The target was an endonuclease domain-containing protein from Geodermatophilaceae, possibly a single domain of it.

Target sequence: MRLLLHRSDLPTPTAQHRVLDARGRFVAIVDFAWPERRIALEYDGRWHGEPGQFAKDRARLNRLTAAGWRVLFVTAEDMRDPALLLRRIAAALAW

Starting nanobody, numbered sequentially along the chain: QVQLVESGGGLVQAGDSLRLSCAASGRTDNLDEMGWFRQAPGKERERVASIMLQPGIIDYADSVKGRFTISRDNAKRTLYLQMNTLKPEDTAVYYCAALDRTFGAYWGQGTQVTVSS

This is the structural model for those sequences.
């Protein structure tokens, strides 16, 4: 993931970025971030194999959204088509 | 995956109203947010209005507050922008956009709004 993003024409993201809310309180650490755009990218290659895991992630996502962040999720399947993945990230960065 | 088609643009005079529509088709059940953006010639694209589909949080740019209203018809899968009291500075290409956190963002092709004085 990091190497793909580095070799692309996309702006270089910050890895393992600490997201703070408007009061400076910790919200989450995200895999990759473009803080100037408040866009985060999360790699789902970290295994959490259970269907209920997204319920926990929903609460975290809600906190990130309340802090003004947009979060994209990338799967191992997405890595099979890197050109499409980069186009989707670019479209999100235009948000 | 998701297609967005804007309509309702046109040439109007200052003070007039227009309603823009954005028809969404395809796999729309995973959308988290939709919005309207605009780009005037020689300017950067700016967010005009947006709605987070759950829990329904709406946000407007300061320049359009009180004049523009964003709304959504879930049954028709259509996003609207009601534009009242139009000014020449509202002249721009207006884009519909949607965010799918699994697939990223989708952008429409845009509809021209021209407001003459």
């Amino acid at each position: 993931m990091r190497l793909l993003l580095h070799r692309s024409d996309l702006p270089t993201p910050t890895a393992q970025h600490r997201v703070l809310d408007a009061r400076g309180r910790f919200v989450a650490i995200v895999d990759f971030a473009w803080p100037e755009r408040r866009i985060a990218l999360e790699y789902d290659g970290r295994w959490h194999g259970e269907p209920g895991q997204f319920a926990k992630d929903r609460a975290r996502l809600n906190r990130l959204t309340a802090a003004g962040w947009r979060v994209l999720f990338v799967t191992a399947e997405d890595m099979r088509d890197p050109a499409l993945l980069l186009r989707r990230i670019a479209a999100a960065l235009a948000w | 995956q998701v297609q967005l088609v804007e309509s309702g643009g046109g040439l109007v005079q200052a003070g007039d109203s227009l309603r823009l529509s954005c028809a969404a088709s395809g796999r729309t059940d995973n959308l988290d947010e939709m919005g309207w953006f605009r780009q005037a010639p020689g300017k950067e694209r700016e967010r005009v209005a947006s709605i987070m589909l759950q829990p329904g949080i709406i946000d407007y740019a300061d320049s359009v507050k009180g004049r523009f209203t964003i709304s959504r018809d879930n049954a028709k899968r259509t996003l609207y922008l009601q534009m009242n009291t139009l000014k020449p500075e509202d002249t721009a290409v207006y884009y519909c956009a949607a965010l799918d956190r699994t697939f990223g963002a989708y952008w429409g092709q845009g509809t021209q709004v021209t407001v003459s004085s």

All structures were modelled, and whether a mutation strengthened, weakened or maintained binding was decided by calculation rather than by measurement.

The first design, A97F+A105F, came out behind the starting nanobody in the prediction. It replaced two small CDR3 side chains with aromatic rings. Neither version could be placed reliably on the target, so no contacts explained the result, and the starting sequence remained the current lead.

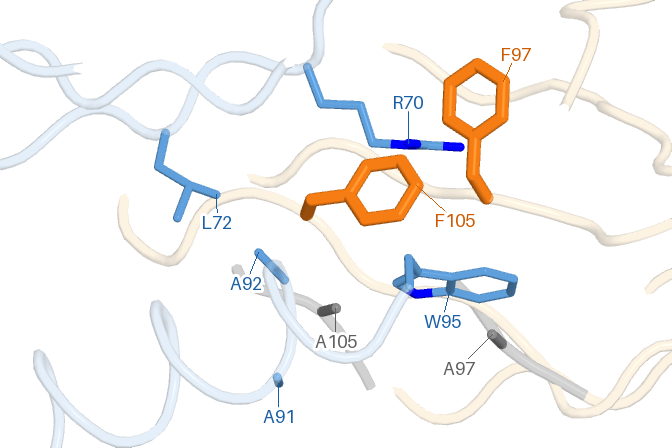
Binder mutations A97F+A105F with target R70, L72, A91, A92 and W95, showing old side chains in gray, new ones in orange and target residues in blue. Here and below, any dashes link polar atoms that lie close in one sampled model; the text goes by what most predictions agree on, which may be fewer bonds.

G35N, in CDR1, was predicted to diminish binding. It put a polar amide where there had been no side chain, but the binding mode stayed uncertain and the cause could not be traced.

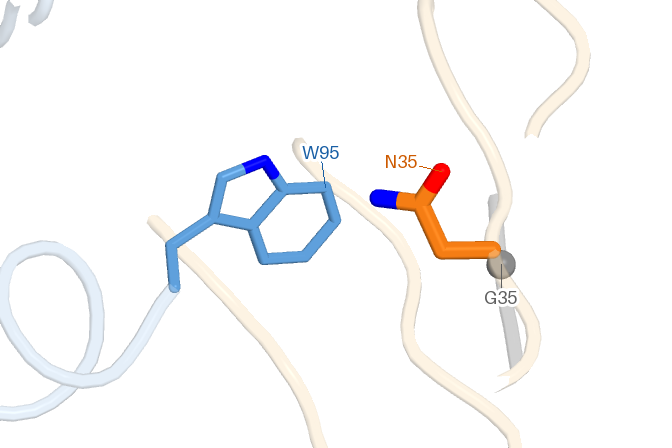
Binder mutation G35N with target W95.

With M52Q+R101M, the modelled interaction got weaker. The pair made a CDR2 position more polar and removed a positive charge from CDR3. Again no dependable complex emerged, and the two effects could not be separated.

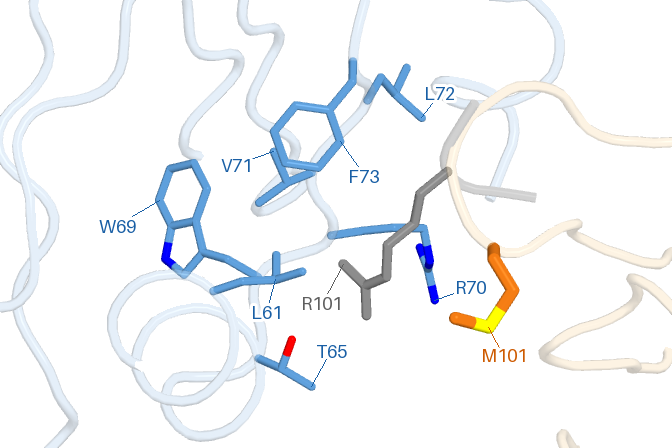
Binder mutation R101M with target L61, T65 and W69 through F73.

F103Q came out behind the current lead in the prediction. Exchanging an aromatic ring for an amide removed hydrophobic surface from CDR3, although with both placements uncertain, no particular lost contact could be blamed.

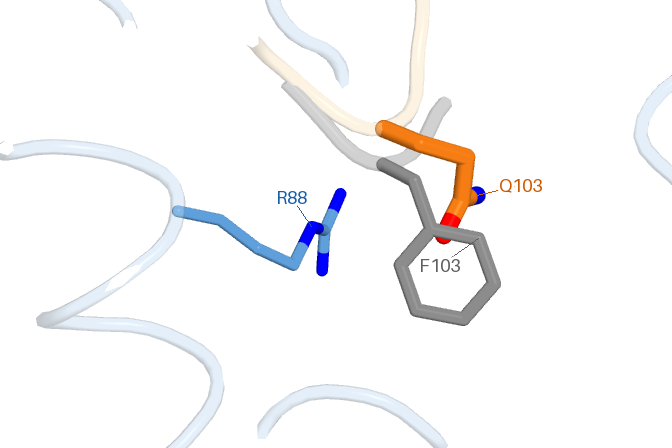
Binder mutation F103Q with target R88.

P55A was predicted to boost binding and became the current lead. The nanobody now took up a defined position, with A55 in CDR2 just grazing target T65, A66 and G68. Such light contact seemed too little to explain the gain. Proline restricts the backbone, so its removal may have let the loop settle against the target.

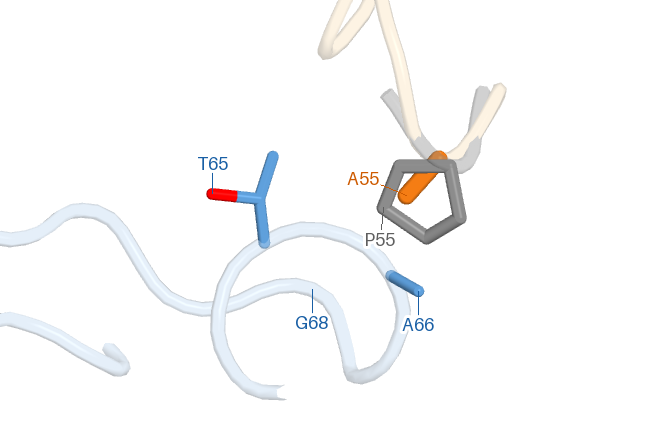
Binder mutation P55A with target T65, A66 and G68, the old binder overlaid on the new pose.

D32Y+A105L came out far ahead in the prediction. Neither original residue had made a lasting contact with the target. In CDR1, Y32 now lay against target T65, R70 and V71 and formed a hydrogen bond to the V71 backbone. In CDR3, L105 reached target A91 and W95. The binder's Q54 also gained a hydrogen bond to the backbone of target N62, and its A55 rested against target A66.

Both new side chains plausibly suited their surroundings. Tyrosine offers a broad ring along with hydrogen-bonding capacity, while leucine can cover nonpolar surface beyond the reach of alanine. Because they arrived together, neither could be credited alone. Both were carried forward with P55A in the current lead.

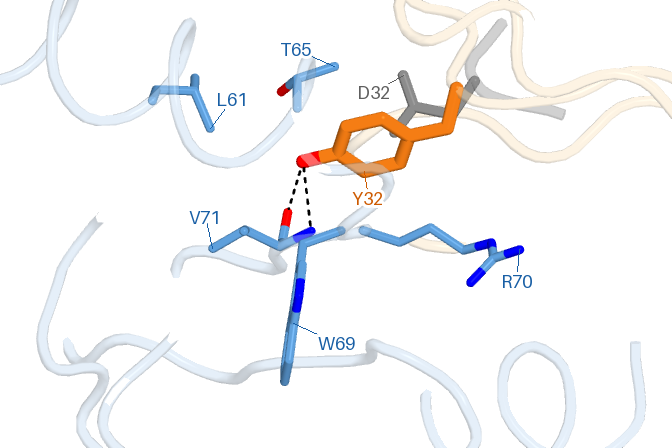
Binder mutation D32Y with target L61, T65, W69, R70 and V71.

L99T made the modelled interaction much weaker. L99, in CDR3, had nestled against target R70, A92 and W95, and with threonine there the complex was no longer well defined. The shorter, more polar side chain probably could not fill that largely nonpolar space.

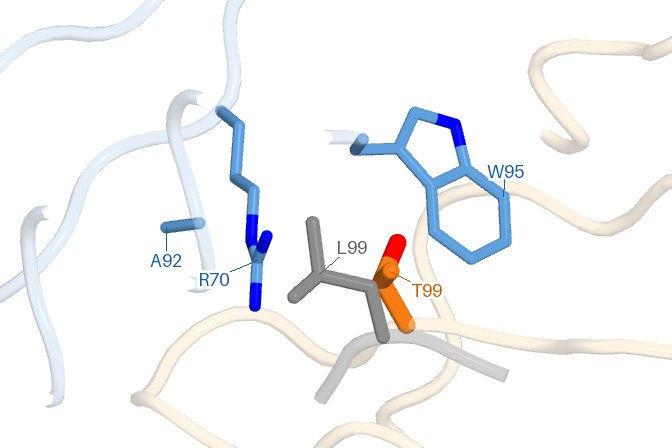
Binder mutation L99T with target R70, A92 and W95.

L99H+R101Y was predicted to diminish binding sharply, and it too left no reliable placement. The binder's R101 had only brushed target L61, T65, V71 and L72, whereas L99 had been well seated. A polar ring at position 99 was therefore a likely culprit, though the tyrosine could also have contributed.

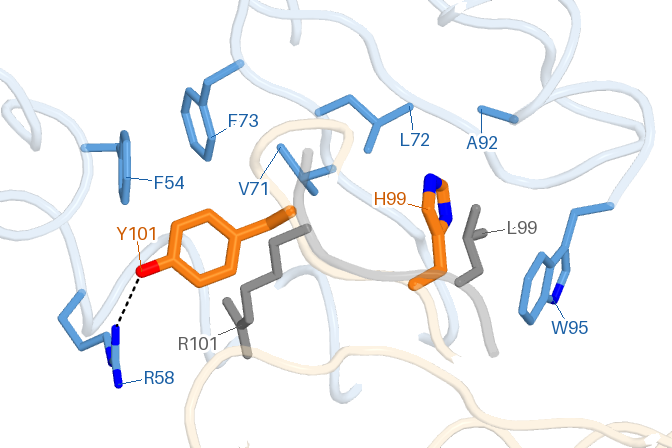
Binder mutations L99H+R101Y with target F54, R58, V71, L72, F73, A92 and W95.

Y32V+L99F fell far behind the current lead in the prediction, with no convincing binding mode. Valine lacked the ring that Y32 had laid against target T65, R70 and V71, and it could offer no side-chain hydrogen bond. Phenylalanine kept position 99 hydrophobic but made it larger and flatter. Either change, or both, could have spoiled the fit.

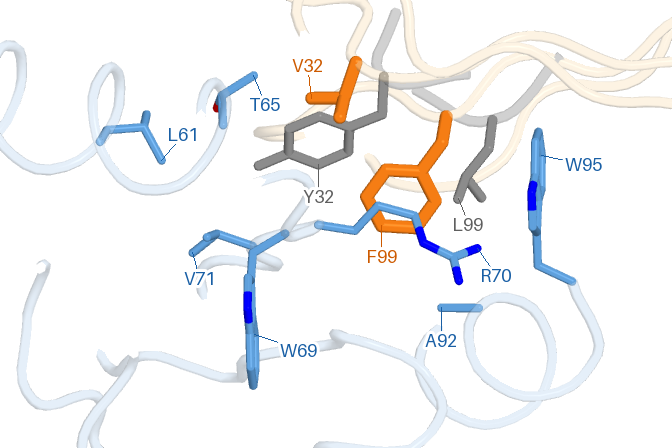
Binder mutations Y32V+L99F with target L61, T65, W69, R70, V71, A92 and W95.

Q54E left predicted binding about the same. In CDR2, Q54 had touched target T65 and A66 and formed a hydrogen bond to the N62 backbone. Glutamate, which lacks the amide's hydrogen-bond donor, kept only the T65 contact, and the binder's Y32 lost its own contact with T65. These interactions apparently contributed little overall. The current lead retained glutamine.

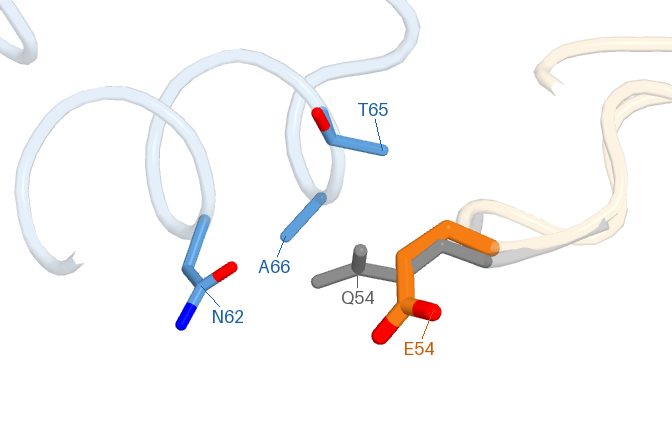
Binder mutation Q54E with target N62, T65 and A66.

With F103I, the modelled interaction became far weaker. In the current lead, the F103 ring sat among target I39, R70, V71, L72, R88 and A92, where strands met a helix. With isoleucine, the nanobody could no longer be positioned with confidence. Hydrophobicity alone seemed insufficient here, since a shorter, branched side chain cannot reproduce the reach and flat face of a ring.

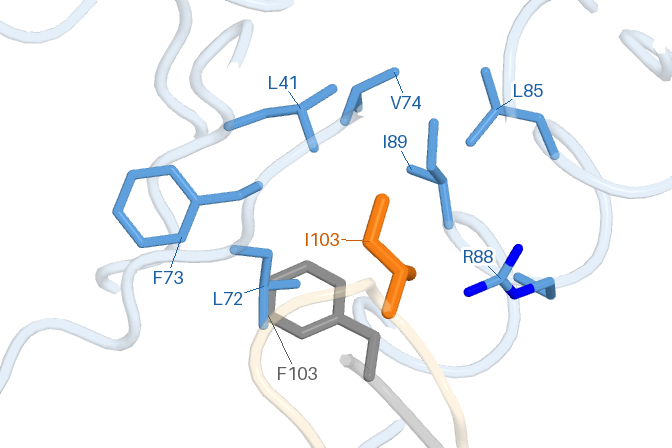
Binder mutation F103I with target L41, L72, F73, V74, L85, R88 and I89.

L99E came out far behind in the prediction. The leucine's contacts with target R70, A92 and W95 gave way to an uncertain complex. A nearby arginine might seem a good partner for glutamate, but the cost of burying a charge beside A92 and W95 probably outweighed any attraction.

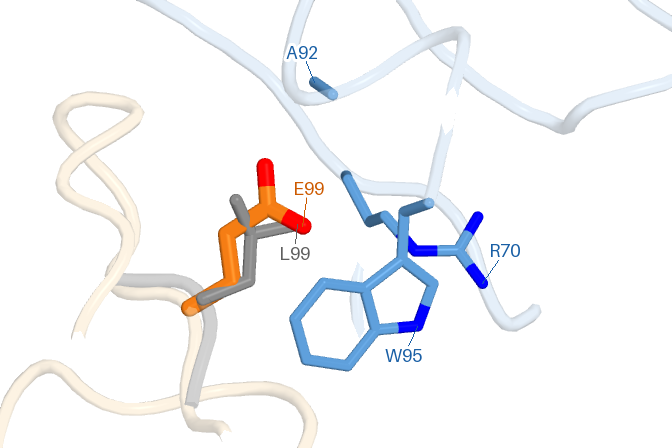
Binder mutation L99E with target R70, A92 and W95, the variant overlaid on the earlier design's pose.

E33D, in CDR1, was predicted to boost binding. E33 had formed a salt bridge with target R70 and had both touched and hydrogen-bonded to target W95. Aspartate, one methylene shorter, gave up that hydrogen bond but kept the salt bridge and the W95 contact, and it also lay against R70. Elsewhere, binder Y32 lost its contact with target T65, binder Q54 its hydrogen bond to target N62, and binder L99 its contact with target R70.

The contacts alone did not explain the gain, although a shorter, less flexible acid may have held the arginine more snugly. E33D joined the mutations in the current lead.

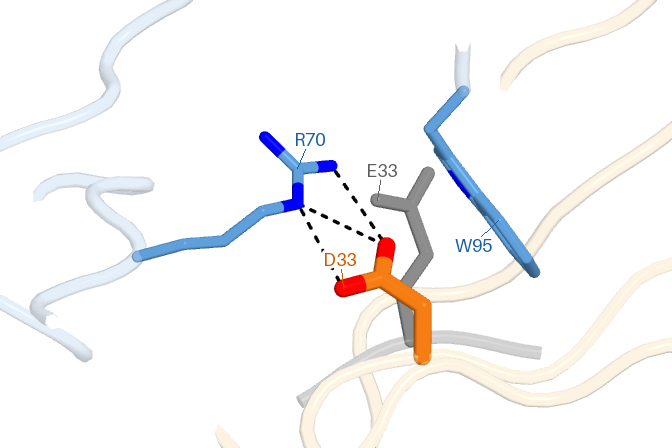
Binder mutation E33D with target R70 and W95.

For T102R, the modelled interaction was essentially unchanged. T102, in CDR3, had formed a hydrogen bond to target R88. Arginine bonded to R88 through its own backbone, lay along target L72, hydrogen-bonded to the backbone of target F73 and made a salt bridge with target D78. The cost of ordering a long side chain and stripping water from its charge may have cancelled these additions. Threonine stayed in the current lead.

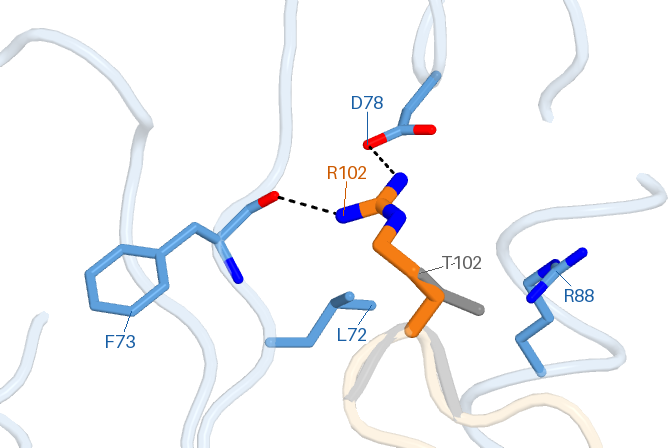
Binder mutation T102R with target L72, F73, D78 and R88.

F103L was predicted to diminish binding greatly, although the complex remained well defined. Leucine kept contact with target L72 and R88, reached L41 and I89, and made a backbone hydrogen bond to R88. However, it lost target I39, R70, V71 and A92, all of which the ring had touched.

The rest of the interface shifted too. Binder Y32 gained a hydrogen bond to the backbone of target W69, binder A55 met target T65 while Q54 left it, and binder L99 met target L72. The new contacts apparently did not compensate. Together with the glutamine and isoleucine designs, this suggested that the site favored the size and shape of phenylalanine.

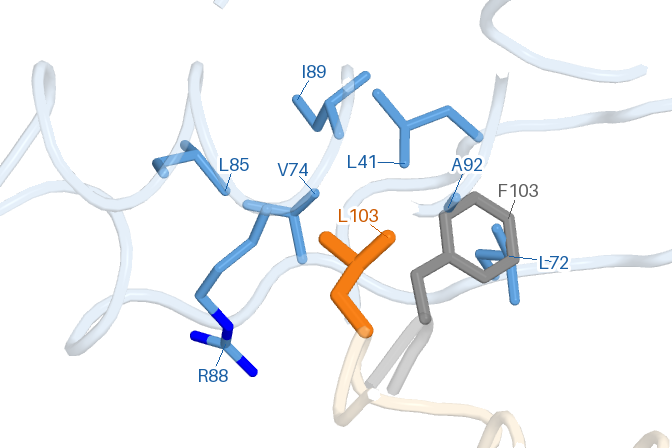
Binder mutation F103L with target L41, L72, V74, L85, R88, I89 and A92.

D33Y made the modelled interaction much weaker and left the placement unresolved. Aspartate had fitted against target R70 and W95 while pairing with the arginine's charge. Tyrosine could not form that salt bridge and needed more room. Since both acids had supported a defined complex, negative charge and modest size probably mattered here.

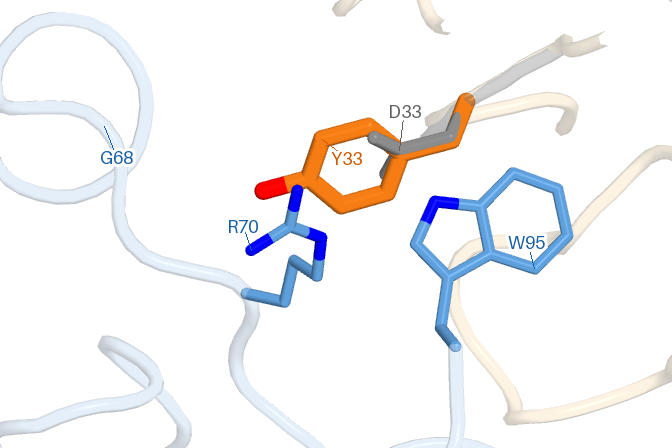
Binder mutation D33Y with target G68, R70 and W95, the variant overlaid on the earlier design's pose.

L99E, now tested alongside D33, again came out far behind in the prediction, without a dependable binding mode. In this background, L99 had touched only target A92 and W95. The repeated result supported the inference that this spot called for a nonpolar side chain.

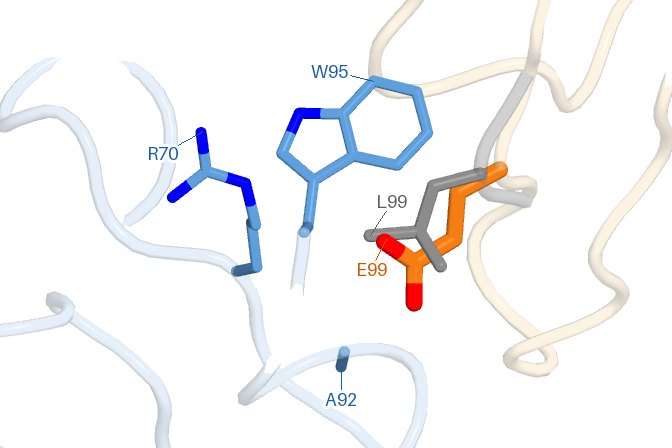
Binder mutation L99E in the D33 background with target R70, A92 and W95, the variant overlaid on the earlier design's pose.

The best design overall carried D32Y+E33D+P55A+A105L. It came out far ahead of the starting nanobody in the prediction, and its interface was modelled with confidence.

Final sequence: QVQLVESGGGLVQAGDSLRLSCAASGRTDNLYDMGWFRQAPGKERERVASIMLQAGIIDYADSVKGRFTISRDNAKRTLYLQMNTLKPEDTAVYYCAALDRTFGLYWGQGTQVTVSS

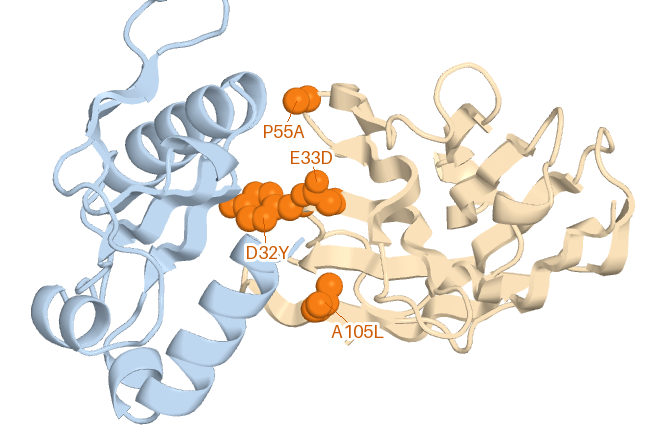
The whole final complex, with the target in pale blue, the binder in pale orange and side chains that differ from the start as orange spheres.

Against this target, the predictions favored a binder with phenylalanine at position 103, seated among target I39, R70, V71, L72, R88 and A92. They also favored nonpolar cover around target W95, supplied by binder L99 and L105 with support from F37, S50 and A97. In CDR1, the preferred arrangement was an acid at position 33, aspartate more than glutamate, paired with target R70, next to a tyrosine at 32 that bonded to the backbone of target V71. Y32 and L105 were supported as a pair, with their separate shares unknown. In CDR2, alanine was preferred to proline at 55, while binder M52 lay against target G68 and R70.

Binder positions 54 and 102 each accepted a charged replacement with no clear change in predicted binding. The computed results argued against glutamine or a branched aliphatic residue at 103, a polar or charged residue at 99, and a bulky neutral ring at 33. Overall, they favored preserving the fit around target R70, L72, A92 and W95 over adding polar contacts around it.